Side-chain requirements for a nanobody against a Wolbachia DUF2188 protein

The target was a protein from Wolbachia pipientis containing DUF2188, a domain of unknown function; the sequence used may represent only one domain of it. The site lay mainly on β-strands, where hydrophobic side chains sat among histidines and charged residues, and extended into neighbouring loops.

Target sequence: MTMQRRSTQRQSGEGKVFIHVTPSKNDSKWHVKEIGSKDEPRVYDTKEQAVKEAERDAREKSAREDVKSHVVIHDEHGKFEVVENFESH

Starting nanobody sequence: QVQLAETGGGLVQPGGARTLSCAASESIDDMVIMGWYRQAPGKPRELVAEILGETNKNYGDSLKGRFTISRDNAANTVNLQMNNLAPEDTALYYCNAIKFHGDEVFNYWGQGTQVTVSS

Co-folded model of the target and the binder:
Amino acid sequence: MTMQRRSTQRQSGEGKVFIHVTPSKNDSKWHVKEIGSKDEPRVYDTKEQAVKEAERDAREKSAREDVKSHVVIHDEHGKFEVVENFESH
Amino acid sequence: QVQLAETGGGLVQPGGARTLSCAASESIDDMVIMGWYRQAPGKPRELVAEILGETNKNYGDSLKGRFTISRDNAANTVNLQMNNLAPEDTALYYCNAIKFHGDEVFNYWGQGTQVTVSS
């Protein structure tokens, strides 16, 4: 059964894009995925490469769509540690 | 459901200072972005300040660096220090918090606290 997980408080942040960089426990790889995307996560060998690619995606998305993009970087335990923002221009 | 409660608003003279505080009903440790927005009558809501993660801070362009945001996880609060206030800072100020659970975004807003700078 699918349950709705949204807060009953007003939705905000429409027009914001979030790209997550997360570790994979099973193979020591790193995943890059835009939240809400139907695409499979892209997989990279190292955190540094995954972050570089996520930042590139965020800059391109912001410039192309004139939106604020955010890269949410997680540590090796899956906890977020750094959030970067990118805007058009 | 997370509740955000703003305090610290009120009437202030030009050149004055004020600290707004946002108290969360649950731990803010997992809030990825917290911030303050404002809306003056007849104007769109605009970003005042946000803190991304624990330390990365952004401010609205119209604020000229007079405002400082801080996050206190132990006190479960996000604060906005406003200095050198002017009549154009008169607005309803809202606290905002964003967290993720899996592939879902949870975006919380407070009810707002009014700041009125006398002309």

All structures and binding effects described here were computed, and none was measured. Residues are numbered sequentially along each chain, not by an antibody convention.

The 119-residue nanobody initially met the target's Phe18, His70, Val72 and Phe80 through CDR1, Val83 and Asn85 through CDR2, and Lys16, Phe18, His20 and Lys33 through CDR3. Each design was made from, and compared with, the best one so far, called the reference. All substitutions were in the nanobody.

(1) D30V+I33T+F100H altered CDR1 and CDR3. Asp30 had grazed the target's Phe80, Ile33 had rested against Phe18 and His70, and Phe100 had covered Phe18, His20 and Val72. Predicted affinity decreased sharply, and no reliable complex was obtained. Making two hydrophobic contacts polar at once may have weakened the cover over Phe18, although the substitutions could not be judged separately.

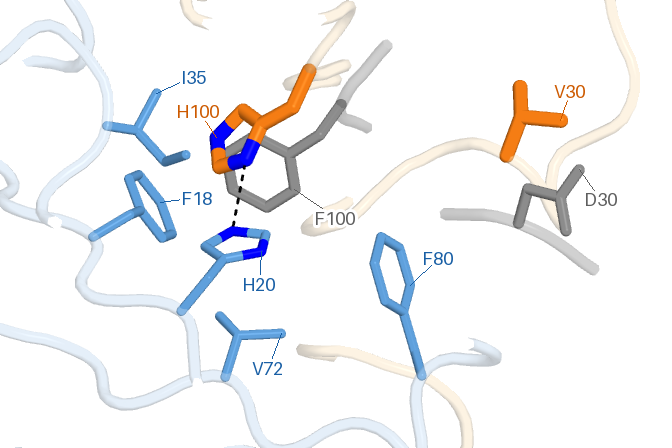
F100H and D30V near target Phe18, His20, Val72 and Phe80, with old side chains in gray, new ones in orange and target residues in blue. In every panel, a dashed line is a polar contact in that particular model; some don't hold up in repeat predictions, and the text doesn't count them.

(2) V32I+E104R enlarged CDR1 Val32, which lay against the target's Val72, Phe80 and Val83, and reversed the charge of CDR3 Glu104, which had no lasting contact. The design was a much poorer predicted binder, with an uncertain placement. Crowding at position 32 or repulsion from the target's basic N-terminal segment could have been responsible.

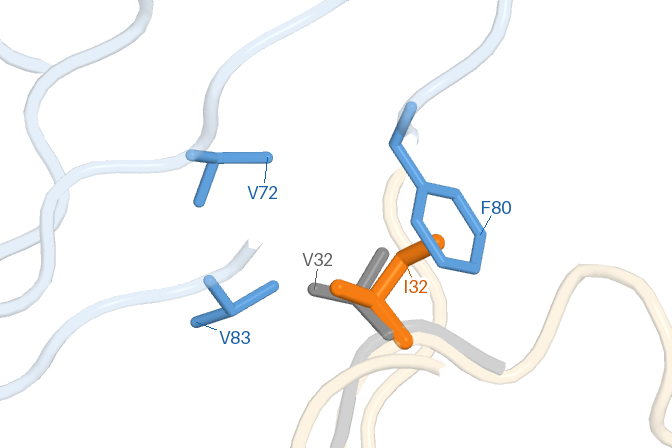
V32I, laid onto the earlier design's pose, beside target Val72, Phe80 and Val83.

(3) E54F replaced a CDR2 glutamate that had made no persistent contact with the target. Predicted affinity increased greatly, and this design became the reference. Phe54 settled against the target's Phe80, while the nanobody shifted and its Asp103 lost a hydrogen bond to the Gly36 backbone. Burying one aromatic ring against another probably outweighed that loss.

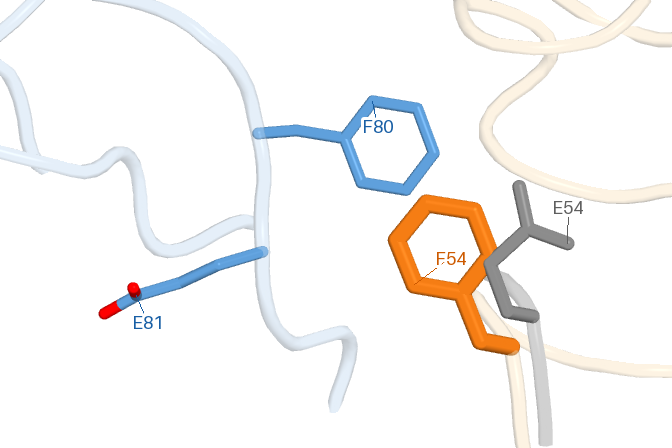
E54F with target Phe80 and Glu81.

(4) N58K+D103E changed CDR2 Asn58 and CDR3 Asp103, which by then only brushed the target's Asn85 and Ile35, respectively. The pair was expected to help and was carried forward. Lys58 remained marginal, but Glu103 lay against Lys33 and Ile35 and formed a salt bridge with Lys33. Recovering this charge pair, present in the starting design, was the likelier source of the gain, though neither substitution was tested alone.

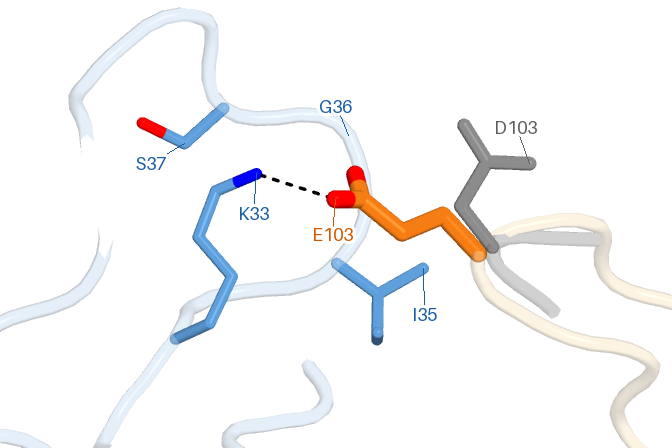
D103E with target Lys33, Ile35, Gly36 and Ser37.

(5) I98V removed one carbon from a CDR3 side chain that leaned on the target's Lys16 and Phe18. The result was a far poorer predicted binder. Val98 scarcely reached Phe18, and the nanobody moved: Val32 left the target's Val72 and Val83, and Glu103 lost its packing with Lys33 while gaining a hydrogen bond to the Gly36 backbone. The full length of isoleucine seemed necessary to fill this space.

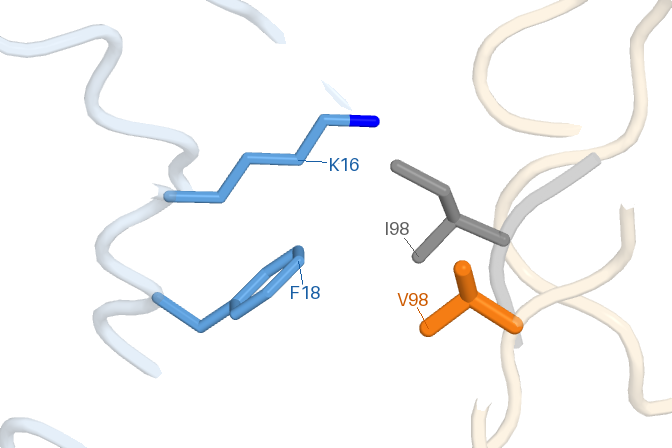
I98V with target Lys16 and Phe18.

(6) G53Q+G102A gave side chains to two glycines, Gly53 of CDR2 lying just at the target's Phe80 and Val83, and Gly102 of CDR3 at the edge of Ile35. The change was expected to hurt badly, and the complex could not be modelled with confidence. Glycine permits close approach and unusual backbone angles, and either property may have been lost.

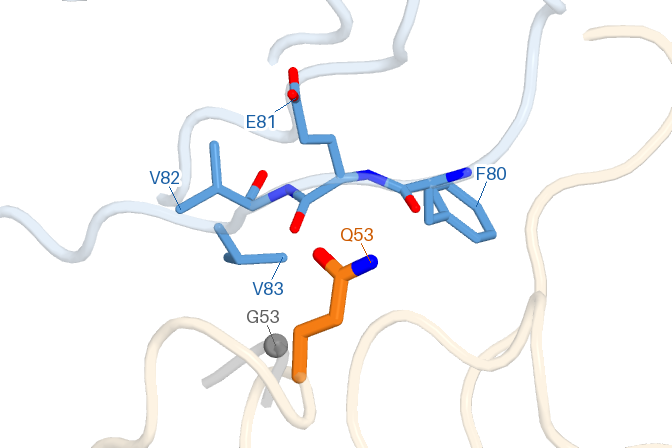
G53Q beside the target segment from Phe80 to Val83.

(7) V32L lengthened the CDR1 valine nestled among the target's Val72, Phe80 and Val83. Predicted affinity decreased steeply, and no dependable binding arrangement emerged. With the surrounding nanobody residues as they then stood, there may have been too little room for leucine.

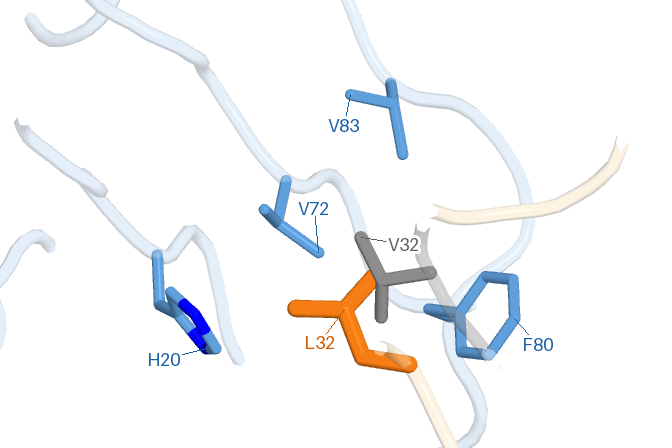
V32L with target His20, Val72, Phe80 and Val83.

(8) V32I+N56Q+F106L changed the same valine, together with CDR2 Asn56, which skimmed the target's Val83, and CDR3 Phe106, which had no regular partner. This was a much poorer predicted binder. Ile32 kept Val72 and Phe80 and gained Phe18 but lost Val83, while Gln56 and Leu106 made only glancing contacts. Several contacts appeared elsewhere, including a salt bridge from framework Arg45 to the target's Glu14, so the contacts did not readily explain the decline.

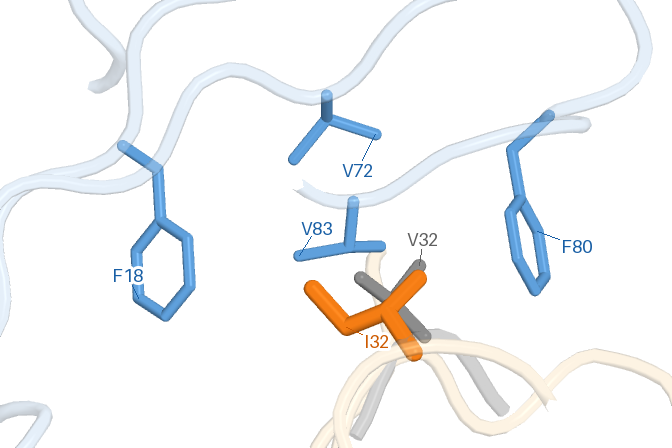
V32I with target Phe18, Val72, Phe80 and Val83.

(9) D29T+K58Q+F100Y replaced Asp29 and Lys58, on the fringes of the target's Phe80 and Asn85, and Phe100, then seated against Phe18, His20 and Ile35. Predicted affinity decreased. Thr29 and Gln58 stayed peripheral. Tyr100 contacted His20 and Val72 and hydrogen-bonded to His74, but it left Phe18 and Ile35, and the nanobody's Val32 lost Val72 and Val83. The new hydrogen bond may have been a poor exchange for covering Phe18.

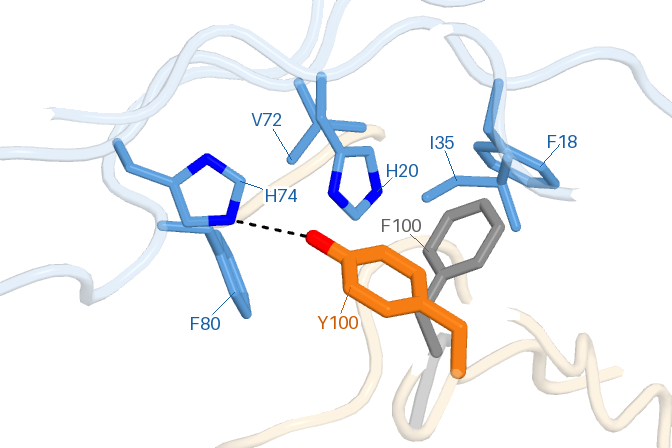
F100Y with target Phe18, His20, Val72 and His74.

(10) F100L put an aliphatic side chain in place of the ring touching the target's Phe18, His20 and Ile35. Predicted affinity was essentially unchanged, and the reference was kept. In a shifted complex, Leu100 met Phe18, His20 and Val72. The nanobody's Val32 again lost Val72 and Val83, but Val105 gained Ser12 and Phe18, and Glu103 bonded to the Gly36 backbone. These changes apparently balanced, suggesting that position 100 did not need an aromatic ring.

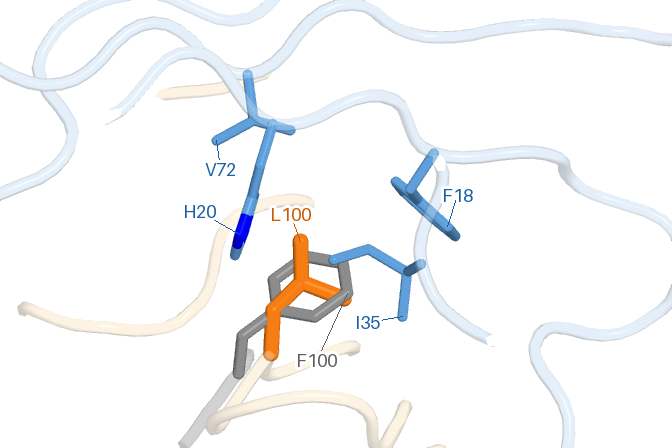
F100L with target Phe18, His20, Ile35 and Val72.

(11) I98R+N107Q altered two CDR3 residues: Ile98, which bore on the target's Lys16 and Phe18, and Asn107, which lightly touched Gln11 and Ser12. The pair was expected to hurt severely, and the model gave no trustworthy placement. Arginine was the likelier cause, since it would bring a long, positive side chain into a hydrophobic contact beside Lys16.

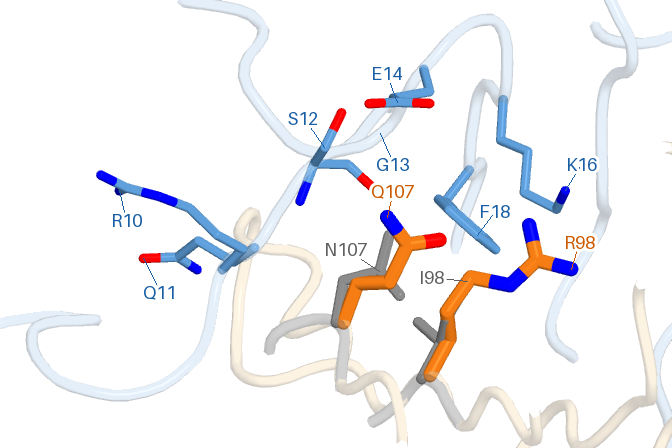
N107Q and I98R, laid onto the earlier design's pose, near target Gln11, Ser12, Lys16 and Phe18.

(12) D29G+F100W+V105G enlarged Phe100, in contact with the target's Phe18, His20 and Ile35, and stripped two side chains. Asp29 had grazed Phe80, and Val105 had grazed Arg6, Gln11 and Ile35. Predicted affinity decreased drastically, with no well-defined complex. Tryptophan may have been too bulky, or the glycines may have loosened the loops.

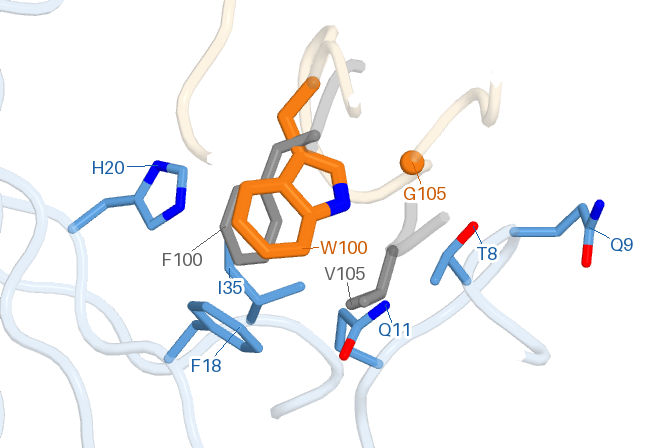
F100W and V105G near target Gln11, Phe18, His20 and Ile35.

(13) E50D+E103D+E104Y changed three glutamates. Glu50 in CDR2 had only just reached the target's Lys16, Glu103 had contacted Ile35 and formed a salt bridge with Lys33, and Glu104 had formed one with Arg6. The design was a far poorer predicted binder and could not be positioned reliably. Removing one acid and shortening two may have weakened pairing with these basic residues, but no single cause was isolated.

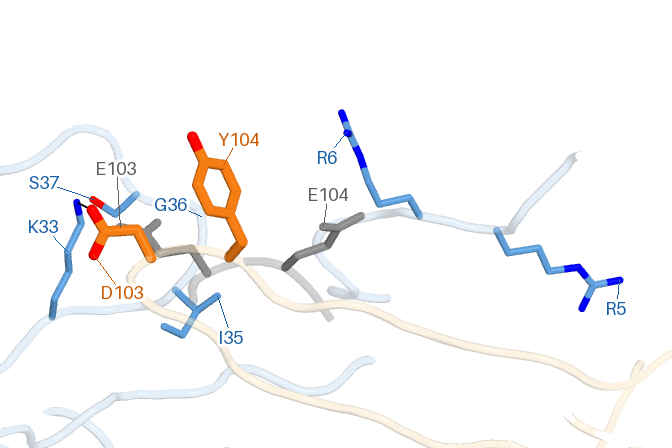
E103D and E104Y near target Arg6, Lys33 and Ile35.

(14) V32L+F100T+E103D revisited three contact positions. Val32 had engaged the target's Val72, Phe80 and Val83; Phe100 had engaged Phe18, His20 and Ile35; and Glu103 had engaged Lys33 and Ile35. Predicted affinity increased, making this the new reference. Leu32 kept all three partners and added Phe18, which the nanobody's Val105 also reached. Thr100 retained Phe18 and Ile35 and hydrogen-bonded to His20. Asp103 held the Lys33 salt bridge, lay against Gly36 and bonded to its backbone. Because V32L alone had been strongly unfavourable, the smaller threonine may have made room for leucine, although the gain could be assigned only to the combination.

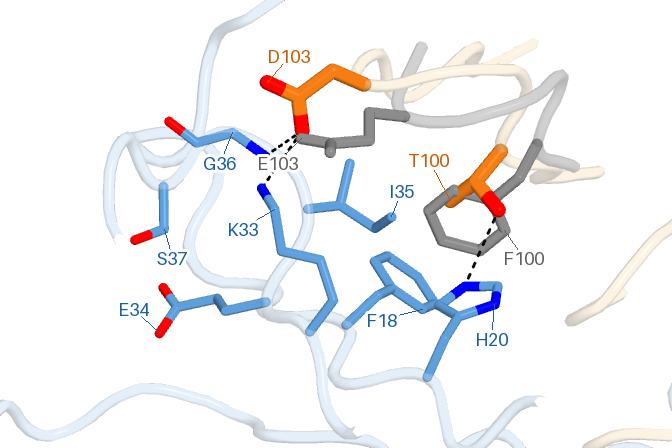
E103D and F100T with target Phe18, His20, Lys33, Ile35 and Gly36.

(15) L32V+F106Y shortened Leu32, which spanned the target's Phe18, Val72, Phe80 and Val83, and added a hydroxyl to Phe106, which brushed Gln9. The design was a poorer predicted binder. Val32 failed to reach Val83, and the nanobody's Thr100 lost Ile35, despite several new contacts that included Tyr106 with Arg6. Alongside Thr100, valine probably left the hydrophobic patch underfilled.

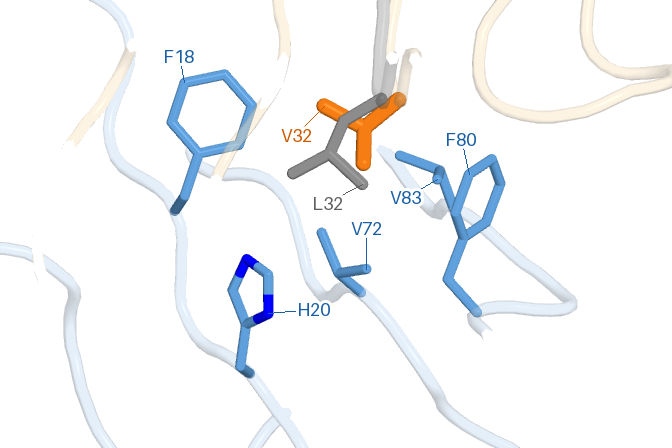
L32V with target Phe18, Val72, Phe80 and Val83.

(16) G53R placed a long, charged side chain on the CDR2 glycine that bordered the target's Phe80 and Val83. It was expected to hurt greatly, and no credible complex was found. Together with design 6, this suggested that the loop lay too close to the target for a large side chain, or depended on glycine for its shape.

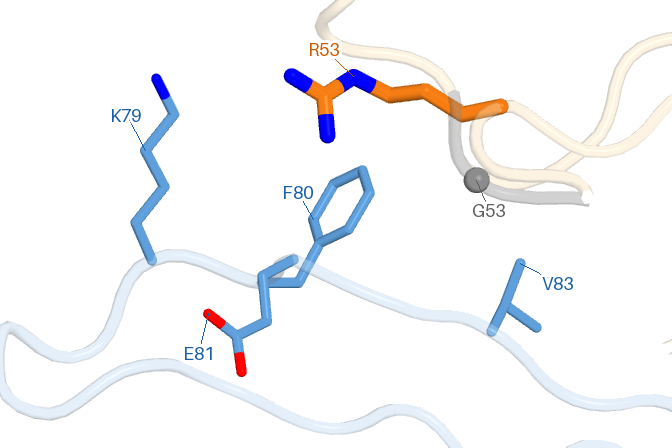
G53R with target Lys79, Phe80, Glu81 and Val83.

(17) G102D+F106Y changed two CDR3 residues with only faint contacts, Gly102 at the target's Ile35 and Phe106 at Gln9. Predicted affinity stayed about level, and neither substitution was retained. Asp102 found no stable partner, and Tyr106 only skimmed Gln9 and Arg10. The nanobody's Lys58 gained polar interactions with Asn85 and Glu87, while Asp103 lost its packing with Gly36. This tolerance pointed to positions 53 and 32 as the likelier causes of the declines in designs 6 and 15.

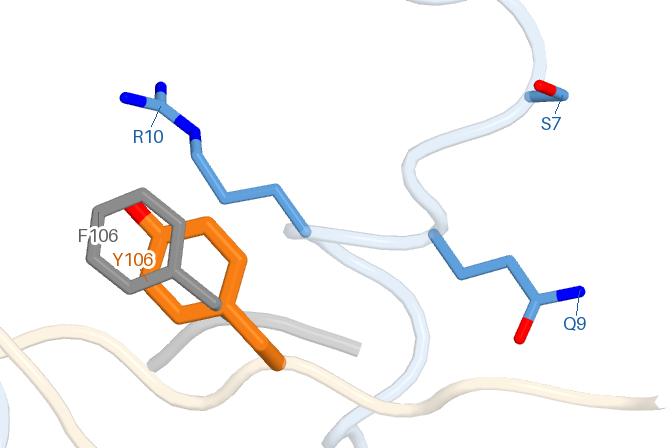
F106Y with target Ser7, Gln9 and Arg10.

(18) L52E introduced a charge at a CDR2 leucine resting on the target's Val83 and Asn85. Predicted affinity decreased, even though Glu52 kept both contacts and added hydrogen bonds to His70 and Asn85. Those bonds probably did not repay the cost of removing water from a carboxylate beside Val83.

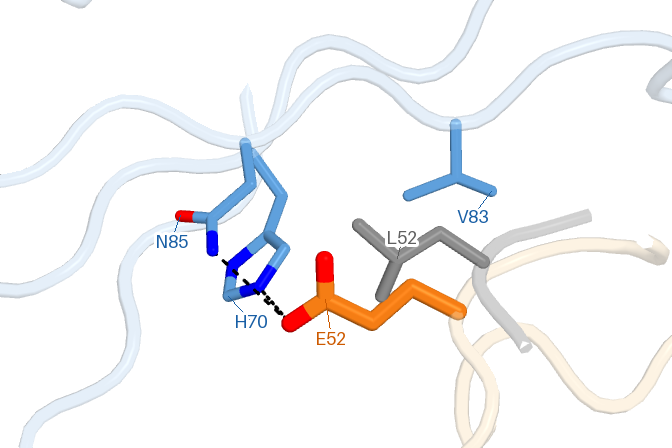
L52E with target His70, Val83 and Asn85.

Design 14 was the best overall, with a confidently modelled interface and a far higher predicted affinity than the starting nanobody. It carried V32L+E54F+N58K+F100T, position 103 having returned to aspartate.

Final nanobody sequence: QVQLAETGGGLVQPGGARTLSCAASESIDDMLIMGWYRQAPGKPRELVAEILGFTNKKYGDSLKGRFTISRDNAANTVNLQMNNLAPEDTALYYCNAIKTHGDEVFNYWGQGTQVTVSS

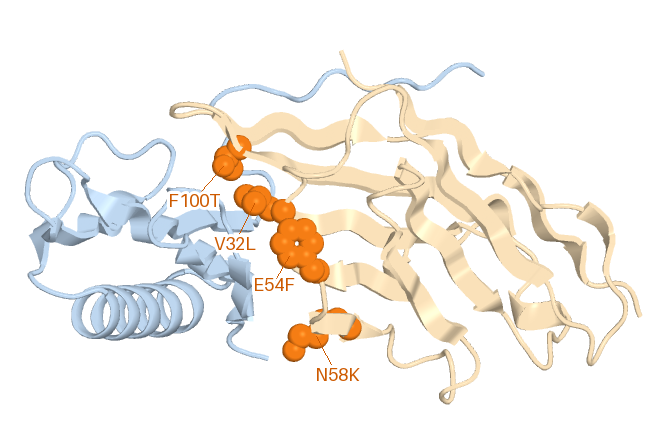
The final complex, with the target in pale blue, the nanobody in pale orange and side chains that differ from the start as orange spheres.

The predictions favoured close-fitting hydrophobic cover of the target's Phe18, Val72, Phe80 and Val83. In the nanobody, this came from Leu32, Ile33, Ile98 and Val105 around Phe18, with Leu32 also bridging to the other three residues and Leu52 lying over Val83. An aromatic ring at position 54, against Phe80, gave the clearest single gain. Size preferences appeared coupled, as leucine at 32 was favoured only in a design with the small Thr100, which could also hydrogen-bond to His20. At the rim, the predictions favoured an acid at 103 facing Lys33, whereas positions 102 and 106 seemed permissive. They argued against shortening or charging Ile98, placing large side chains at Gly53 and making Leu52 acidic, and, less certainly, against aromatics larger than phenylalanine at 100 or loss of the acid at 104. Added hydrogen bonds were not by themselves a sign of higher predicted affinity when hydrophobic cover was given up.